Mutational analysis of a minibinder against ribosomal RNA small subunit methyltransferase D

The target was bacterial ribosomal RNA small subunit methyltransferase D.

Target sequence: MIITAGIYKGRKITAPDENITRPTLSKVRMGVFNTLYSILGDFEGKYFLDVFGGSGVMGLEALSRGFKGVTVFEKNRKAAEIIRKNYNQLGLKPDLKIGDSSKLITRLDKVYDVVYIDPPYMSNLYESILKNVTGGIIVVEGIKDIGFEGLELIKTKNYGDKSINYLKNISFFNDL

Starting binder sequence: QKMTREEIEEALERVQALQRAVNGEDDDDDDDDEEGVDSAVVSVAHRVLRKAKTKLLRLLREQ

A model of the two together, with the target as the first chain:
């Protein structure tokens, strides 16, 4: 797969084994970052969290487009090795945390302006992440009817059979 | 009035520890005293902890 825009545009990264993770399509990646640009204006000084890293492509797209920093969570060790390889071949060292994302989300040490959530399953992982998540804009791939206290659904974009939901964390943007 | 970095980090750890406890991630708890906690109370707890965590992390960035 190929990075779609920014300073790493056209650079190849290793696709994951299909039995380990499903790659995010280029049109979905472009759509997500176009929508985020519309919401945020620019990415300078901002931090991006990829909660279910897979190949690490979303974090690399974020860095290519000017995010200041990226953290990636990944539970699978083979996928984590792919993430390291993909970052290293671009001259980057990933901020990669290996573990269960539902636990890692309760151990944050920095604020993220964007949190990207694309879990392998449509079950309790969405609920367990969303009830604990903090950040500015929460981007959720998969299920449609997502609502949690303090998170406002501001936009939904569809790409074939996939839905991308954009939730605003009210507390992040409120003045005291 | 302004918290120090160390105070913010300590408060953040306490908030996140409470978040883990509300999730039932504390393996030291005795199963015998676990009751069906009212889901409305749990929901409010998660919302309050998210708000506190958000503000503490923003303060940490400003340091």
């Amino acid at each position: 797969m190929i990075i779609t825009a920014g300073i790493y545009k056209g650079r190849k990264i290793t696709a994951p084994d299909e039995n380990i993770t499903r790659p995010t399509l280029s049109k979905v990646r472009m759509g997500v970052f176009n929508t985020l640009y519309s919401i945020l204006g620019d990415f300078e000084g901002k931090y991006f969290l990829d909660v279910f890293g897979g190949s690490g492509v979303m974090g690399l797209e974020a860095l290519s487009r000017g995010f200041k920093g990226v953290t990636v969570f990944e539970k699978n060790r083979k996928a984590a090795e792919i993430i390291r390889k993909n970052y290293n071949q671009l001259g980057l060292k990933p901020d990669l945390k290996i573990g269960d994302s539902s636990k890692l989300i309760t151990r944050l040490d920095k604020v993220y302006d964007v949190v990207y959530i694309d879990p392998p399953y449509m079950s309790n992982l969405y609920e367990s992440i969303l009830k604990n998540v903090t950040g500015g804009i929460i981007v959720v791939e998969g299920i449609k009817d997502i609502g949690f206290e303090g998170l406002e659904l501001i936009k939904t974009k569809n790409y074939g059979d996939k839905s991308i939901n954009y939730l605003k964390n009210i507390s992040f943007f409120n003045d005291l | 009035q302004k918290m120090t970095r160390e105070e913010i980090e300590e408060a953040l750890e306490r908030v996140q520890a409470l978040q883990r406890a509300v999730n039932g991630e504390d393996d030291d708890d005795d199963d015998d005293d676990e009751e069906g906690v009212d889901s409305a109370v749990v929901s409010v707890a998660h919302r309050v902890l998210r708000k506190a965590k958000t503000k503490l992390l923003r303060l940490l960035r400003e340091q």

All structures and binding effects described here were computed, and none was measured.

R50Q, in helix 3 of the binder, was predicted to be deleterious relative to the starting design, which served as the initial reference. Arg50 had hydrogen-bonded to the backbone of target residues Leu130, Lys131, Val133 and Glu149 and rested against Leu151. The mutant could not be placed reliably on the target, so its contacts were unknown. Glutamine probably lacks the reach and the array of hydrogen-bond donors that let arginine span these backbone groups.

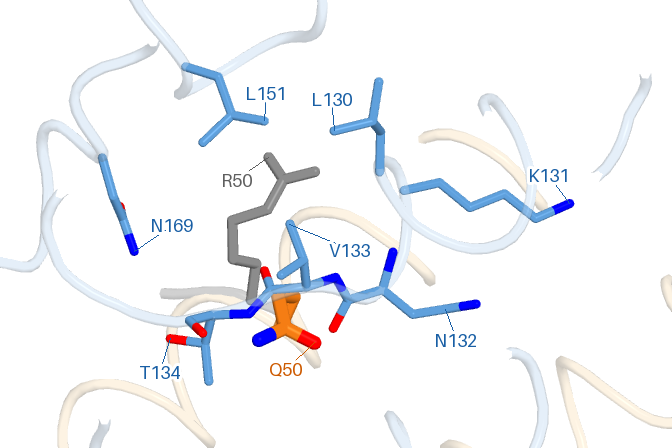
R50Q, overlaid on the earlier design's pose near target Leu130 to Thr134, Leu151 and Asn169, with the old side chain gray, the new one orange and target residues blue. Here and below, any dashes link polar atoms that lie close in one sampled model; the text counts only contacts that most of the models share.

With L57I, predicted affinity fell sharply. Binder Leu57, also in helix 3, had lain against the target loop formed by Leu108, Asp109, Lys110 and Val111, and the mutant again gave no trustworthy binding geometry. Isoleucine is similar in size and hydrophobicity but branches closer to the backbone, which suggested that this site depends on side-chain shape. Leu57 was retained.

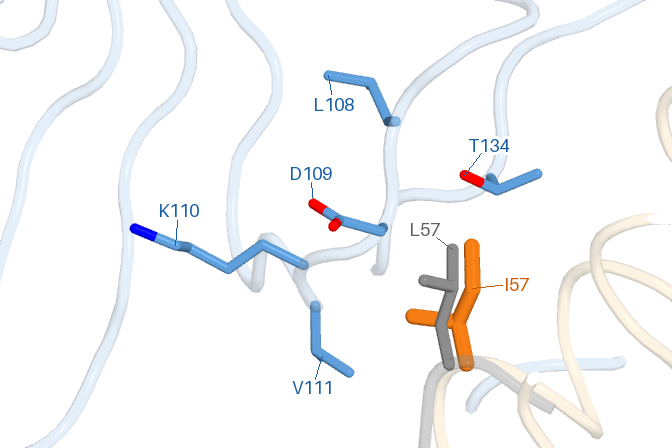
L57I beside target Leu108 to Val111 and Thr134.

K51D was predicted to be beneficial and became the new reference. Lys51 in helix 3 had only grazed target Ser171, whereas Asp51 both packed against it and formed a hydrogen bond. New contacts also appeared between binder Arg50 and target Asn132, and between binder Lys55 and target Leu176. The shorter side chain may have allowed the helix to sit more snugly against Ser171.

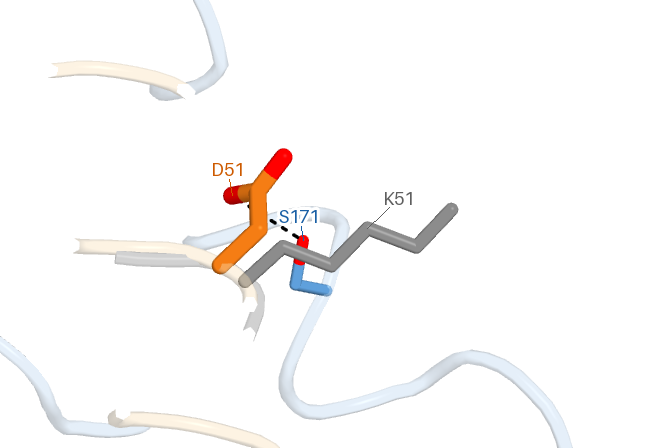
K51D beside target Ser171.

R20M, in helix 1, left predicted binding about the same and was not kept. Binder Arg20 had packed against target Thr106 and Arg107 and bonded to the Thr106 backbone, while Met20 made only marginal contact with either. Binder Gln16 lost its hydrogen bond to the Arg107 backbone, and binder Lys53 switched its backbone partners from target Ile105 and Asn132 to Thr106. Removing a positive charge close to Arg107 may have offset the lost contacts.

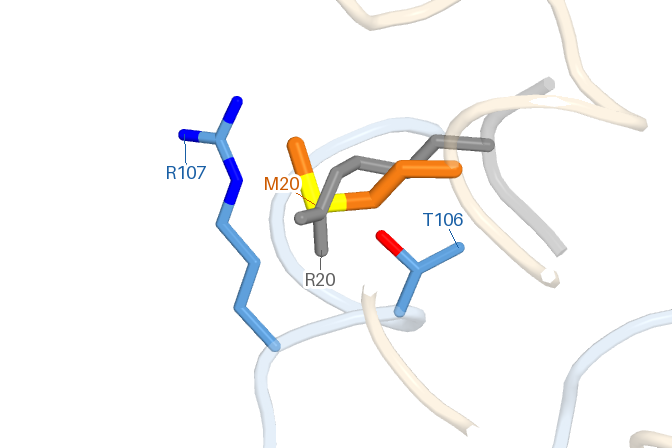
R20M beside target Thr106 and Arg107.

The modelled interface deteriorated with Q16L+L60Q. In helix 1, Gln16 had packed along target Thr106, Arg107 and Leu108 and bonded to the backbone of the latter two. Leu16, which has no polar side-chain group, merely brushed Thr106, and binder Arg20 also lost its hold on that residue. Binder position 60 stayed at the fringe of target Asp109, and a few new contacts elsewhere did not compensate. Position 16 was the likelier cause, although the mutations were not separated, and both were discarded.

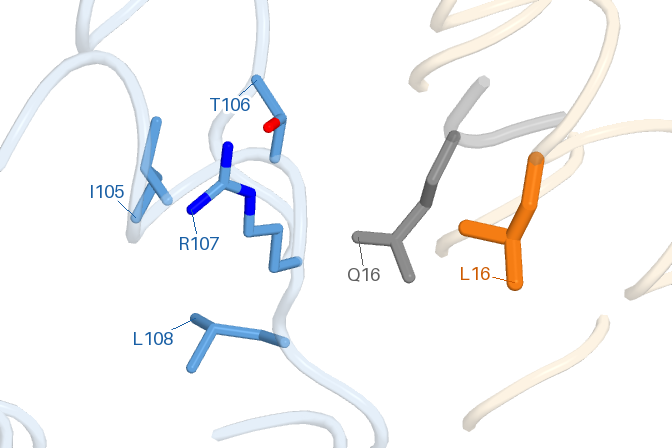
Q16L beside target Ile105 to Leu108.

D51S was expected to reduce affinity, so Asp51 stayed in the reference. Binder Ser51 still hydrogen-bonded to target Ser171 but no longer packed against it. A hydrogen bond alone therefore seemed insufficient here, and serine may be too small to fill the space between the two proteins.

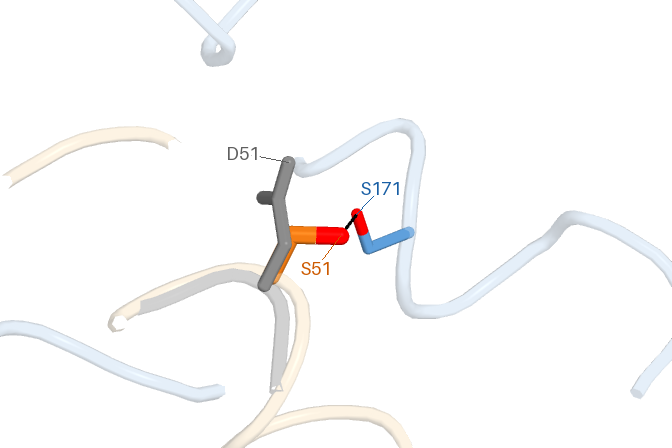
D51S beside target Ser171.

E25A+L60Y was predicted to be neutral and was not carried forward. Glu25, in the binder loop after helix 1, had touched target Lys103, and alanine gave up that contact. Tyr60, despite its large ring, engaged target Asp109 no more than leucine had. Both positions appeared peripheral to the interface.

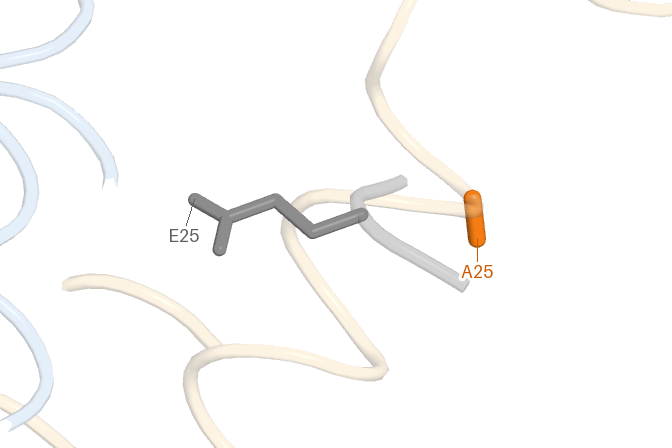
E25A, with the old binder overlaid on the new pose and no target residue near enough to draw.

Predicted affinity rose greatly with E13A+K53A, and this mutant became the reference. Binder position 13, in helix 1, had no stable target contact before or after. Lys53 in helix 3 had bonded to the backbone of target Ile105 and Asn132 and packed against Thr134, which Ala53 only skimmed. Binder Arg58 gained contact with target Val111, while binder Gln16 lost its bond to the Arg107 backbone.

These contacts did not readily explain the gain. Confining a long, charged lysine between the proteins may have cost more than its hydrogen bonds returned, and alanine favors helix formation at either position. Neither mutation was tested alone, so the credit belonged to the pair.

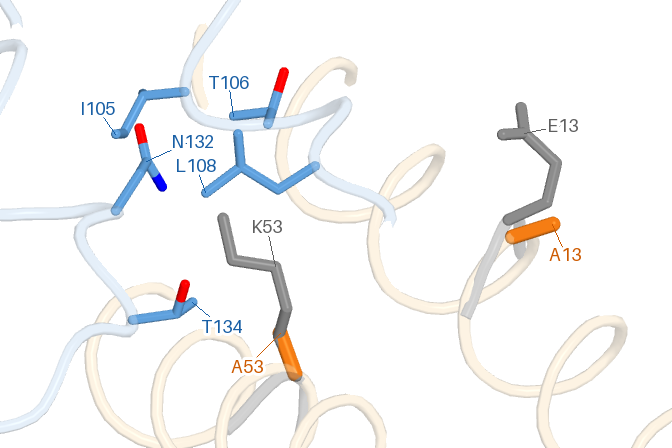
K53A and E13A, with target Ile105, Thr106, Leu108, Asn132 and Thr134.

E10A+E34V produced no appreciable change in predicted affinity, and the reference stood. Binder positions 10, in helix 1, and 34, in the acidic loop, made no lasting contact with the target in either form. Their negative charges appeared to matter little to the interface.

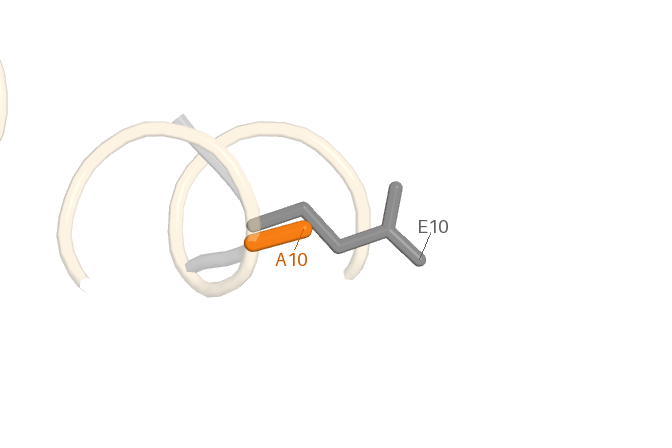
E10A, with no target residue close enough to be shown.

E10A alone was likewise predicted to be neutral and was set aside. Like glutamate, Ala10 stayed clear of the target. This made it unlikely that the preceding double mutant had concealed two opposing effects.

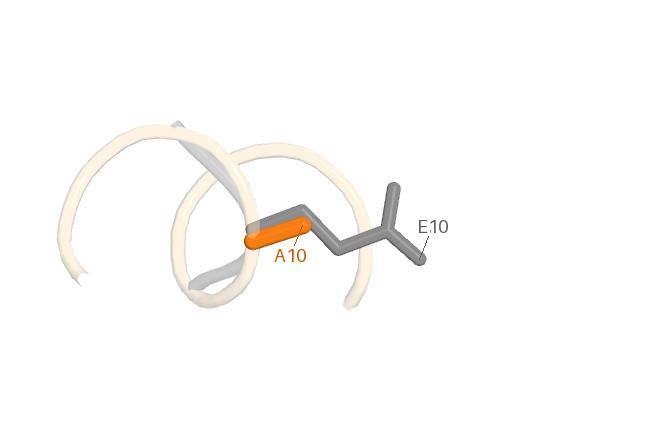
E10A as a single mutation, with no target residue within drawing range.

For N23P+D51N, predicted binding was much weaker. Binder Asn23, near the end of helix 1, had hydrogen-bonded to target Asn132, and proline made no stable contact. Asn51 preserved both the bond and the packing with target Ser171. Binder Gln19 gained contact with Asn132, but binder Arg50, Thr54 and Arg58 lost interactions with target Leu130, Thr134 and Val111, respectively. Proline, which removes the amide side chain and can distort a helix, was the more plausible cause, although the loss of charge at position 51 could not be excluded. Neither mutation was kept.

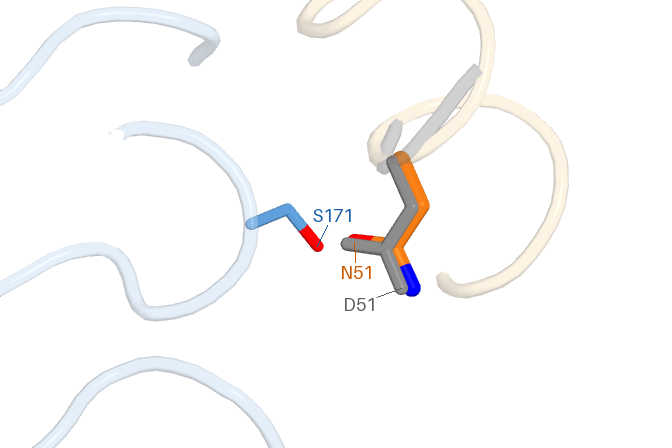
D51N beside target Ser171.

V41A left the modelled interface essentially unchanged and was not adopted. This position lies early in binder helix 3, and neither valine nor alanine made steady contact with the target, so trimming the side chain apparently cost little.

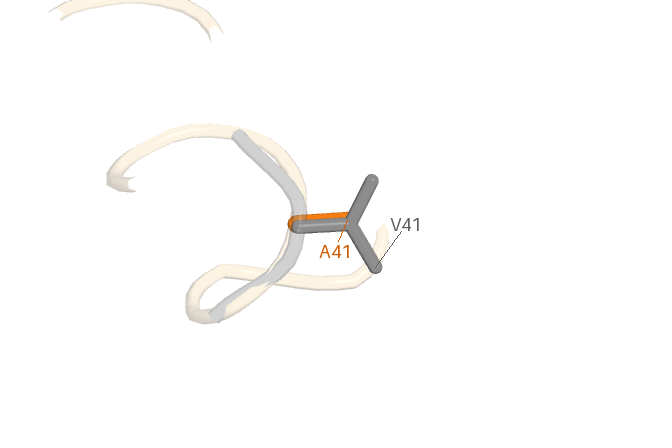
V41A, with no target residue near enough to appear.

Predicted affinity also held level with V22L+D51V, leaving the reference in place. Binder position 22, in helix 1, remained off the interface. Val51 packed against target Ser171 without a hydrogen bond, and binder Arg50 lost its bond to the target Leu130 backbone. Set beside the serine mutant, this suggested that a compact side chain that packs against Ser171 matters more than a hydrogen bond or negative charge, provided V22L was not masking a loss.

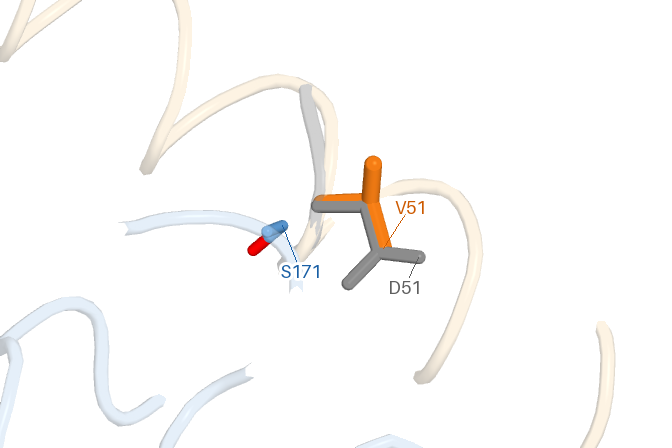
D51V beside target Ser171.

T54L+L59I was predicted to be strongly deleterious. Binder Thr54, in helix 3, had packed against target Thr134, Ser171 and Phe172 while bonding to Asn169 and the Thr134 backbone. Leu54 kept the packing but could not form those bonds, and Ile59 lost the contact that Leu59 had made with target Leu176. Binder Asp51 also stopped packing against Ser171, and Arg50 lost its bond to target Leu130. A bulkier, nonpolar residue at position 54 may have crowded the site and left polar groups unpaired, though L59I could have contributed. Both mutations were dropped.

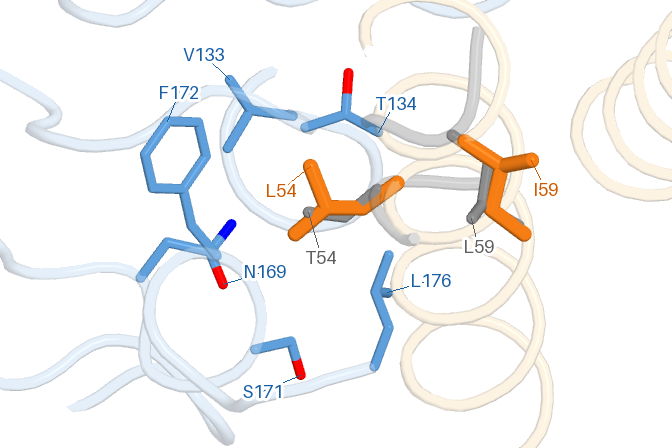
T54L and L59I, with target Val133, Thr134, Asn169, Ser171, Phe172 and Leu176.

With R20Q+L59M, predicted binding was comparable to that of the reference, which was retained. Binder Gln20 kept the bond to the target Thr106 backbone and the packing against Arg107 without placing a like charge beside it. Met59 reached target Leu176 as leucine had. Binder Glu25 gained contact with target Lys103, and binder Arg58 lost contact with target Val111. As with R20M, replacing the arginine brought no net benefit, suggesting a tolerant position.

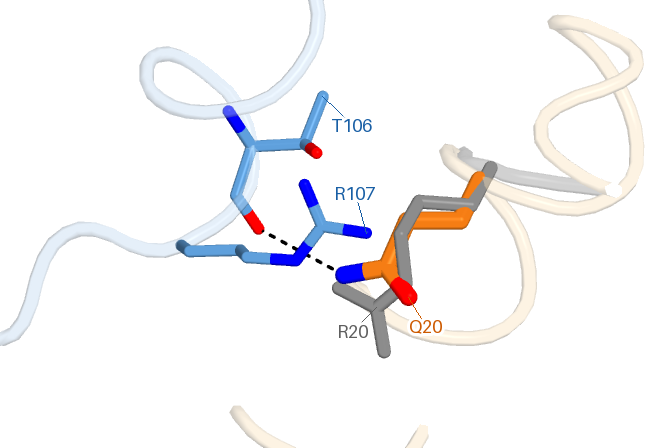
R20Q beside target Thr106 and Arg107.

Q19T+R58V was expected to reduce affinity and was not kept. Thr19, in binder helix 1, packed against target Thr106 just as glutamine had. In helix 3, Arg58 had lain across target Val111, Phe172 and Leu176 and bonded to the backbone of Ser171, Phe172 and Asn174, whereas Val58 touched only Phe172. Valine was probably too short to cover this hydrophobic patch, although its effect was not isolated from that of Q19T.

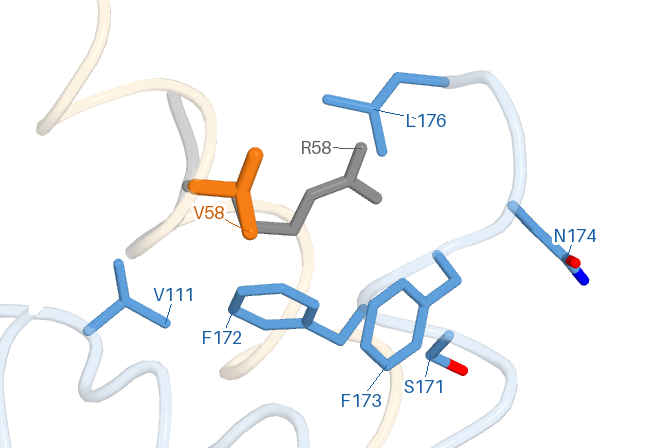
R58V with target Val111, Ser171 to Asn174 and Leu176.

Predicted affinity fell with Q16R, so Gln16 was retained. Binder Arg16 kept the bond to the target Leu108 backbone and added one to the Thr106 backbone, but it no longer packed against Arg107. Neighboring binder Arg20 lost its contacts with Thr106 and Arg107, while binder Glu25 and Arg50 picked up contacts with target Lys103 and Lys131, respectively. A larger, positive side chain may fit poorly so near binder Arg20 and target Arg107. Both replacements tried at position 16 had lost the packing that glutamine made against Arg107.

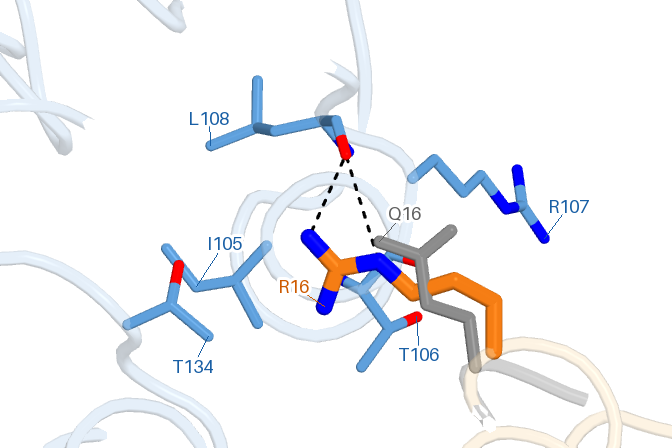
Q16R with target Ile105 to Leu108 and Thr134.

R58L was predicted to be neutral and did not replace the reference. Binder Leu58 packed against target Val111 and Phe172 but gave up the contact with Leu176 and all of arginine's backbone hydrogen bonds. Binder Lys55 formed a new bond to the target Ser171 backbone, which may have compensated in part. The contrast with the valine-containing mutant suggested that sufficient nonpolar reach matters more here than charge.

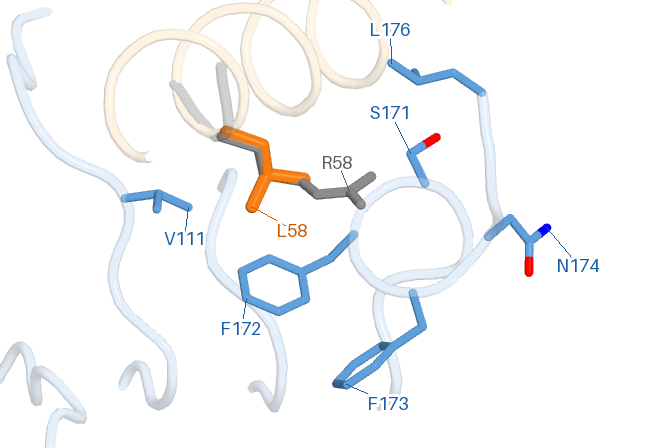
R58L with target Val111, Ser171 to Asn174 and Leu176.

The best design overall was E13A+K51D+K53A. Its interface was modelled with confidence, and its predicted binding was much stronger than that of the starting design.

Final binder sequence: QKMTREEIEEALARVQALQRAVNGEDDDDDDDDEEGVDSAVVSVAHRVLRDAATKLLRLLREQ

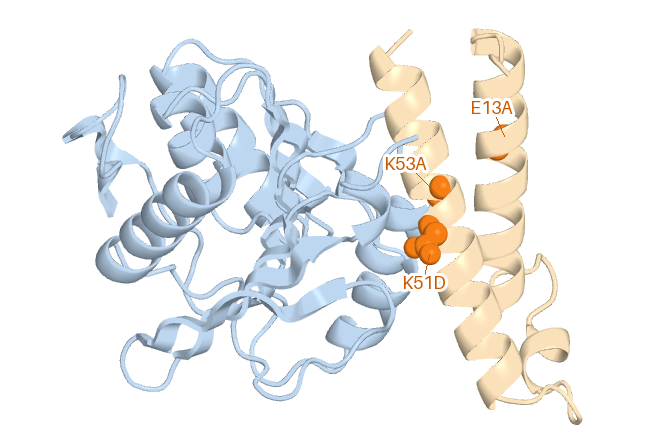
The final complex, with the target pale blue, the binder pale orange and the side chains that differ from the starting design as orange spheres.

Taken together, the predictions favored an interface carried mainly by binder helix 3. They favored arginine at position 50 to reach the target backbone at Leu130 and Glu149, and leucine at 57 against the target's Leu108 to Val111 loop. Position 54 appeared to suit a small polar residue, threonine, that bonds to target Thr134 and Asn169. Position 51 did best with a compact side chain that packs against target Ser171, such as aspartate or possibly valine, and position 58 with one long enough to cover target Val111 and Phe172, such as arginine or leucine. Alanine at 53, together with alanine at 13, gave the largest predicted gain. In helix 1, the predictions favored glutamine at 16 along target Thr106 to Leu108, and probably asparagine at 23 opposite target Asn132. Binder Arg47 and Arg61 formed salt bridges with target Glu149 and Asp113 in the final model but were never varied.

The predictions disfavored glutamine at binder position 50, isoleucine at 57, lysine or serine at 51 and arginine at 16. With less certainty, because they appeared only in double mutants, they also disfavored leucine at 16 or 54, proline at 23 and valine at 58. Changes at positions 10, 20, 22, 25, 34, 41 and 60 offered no predicted advantage.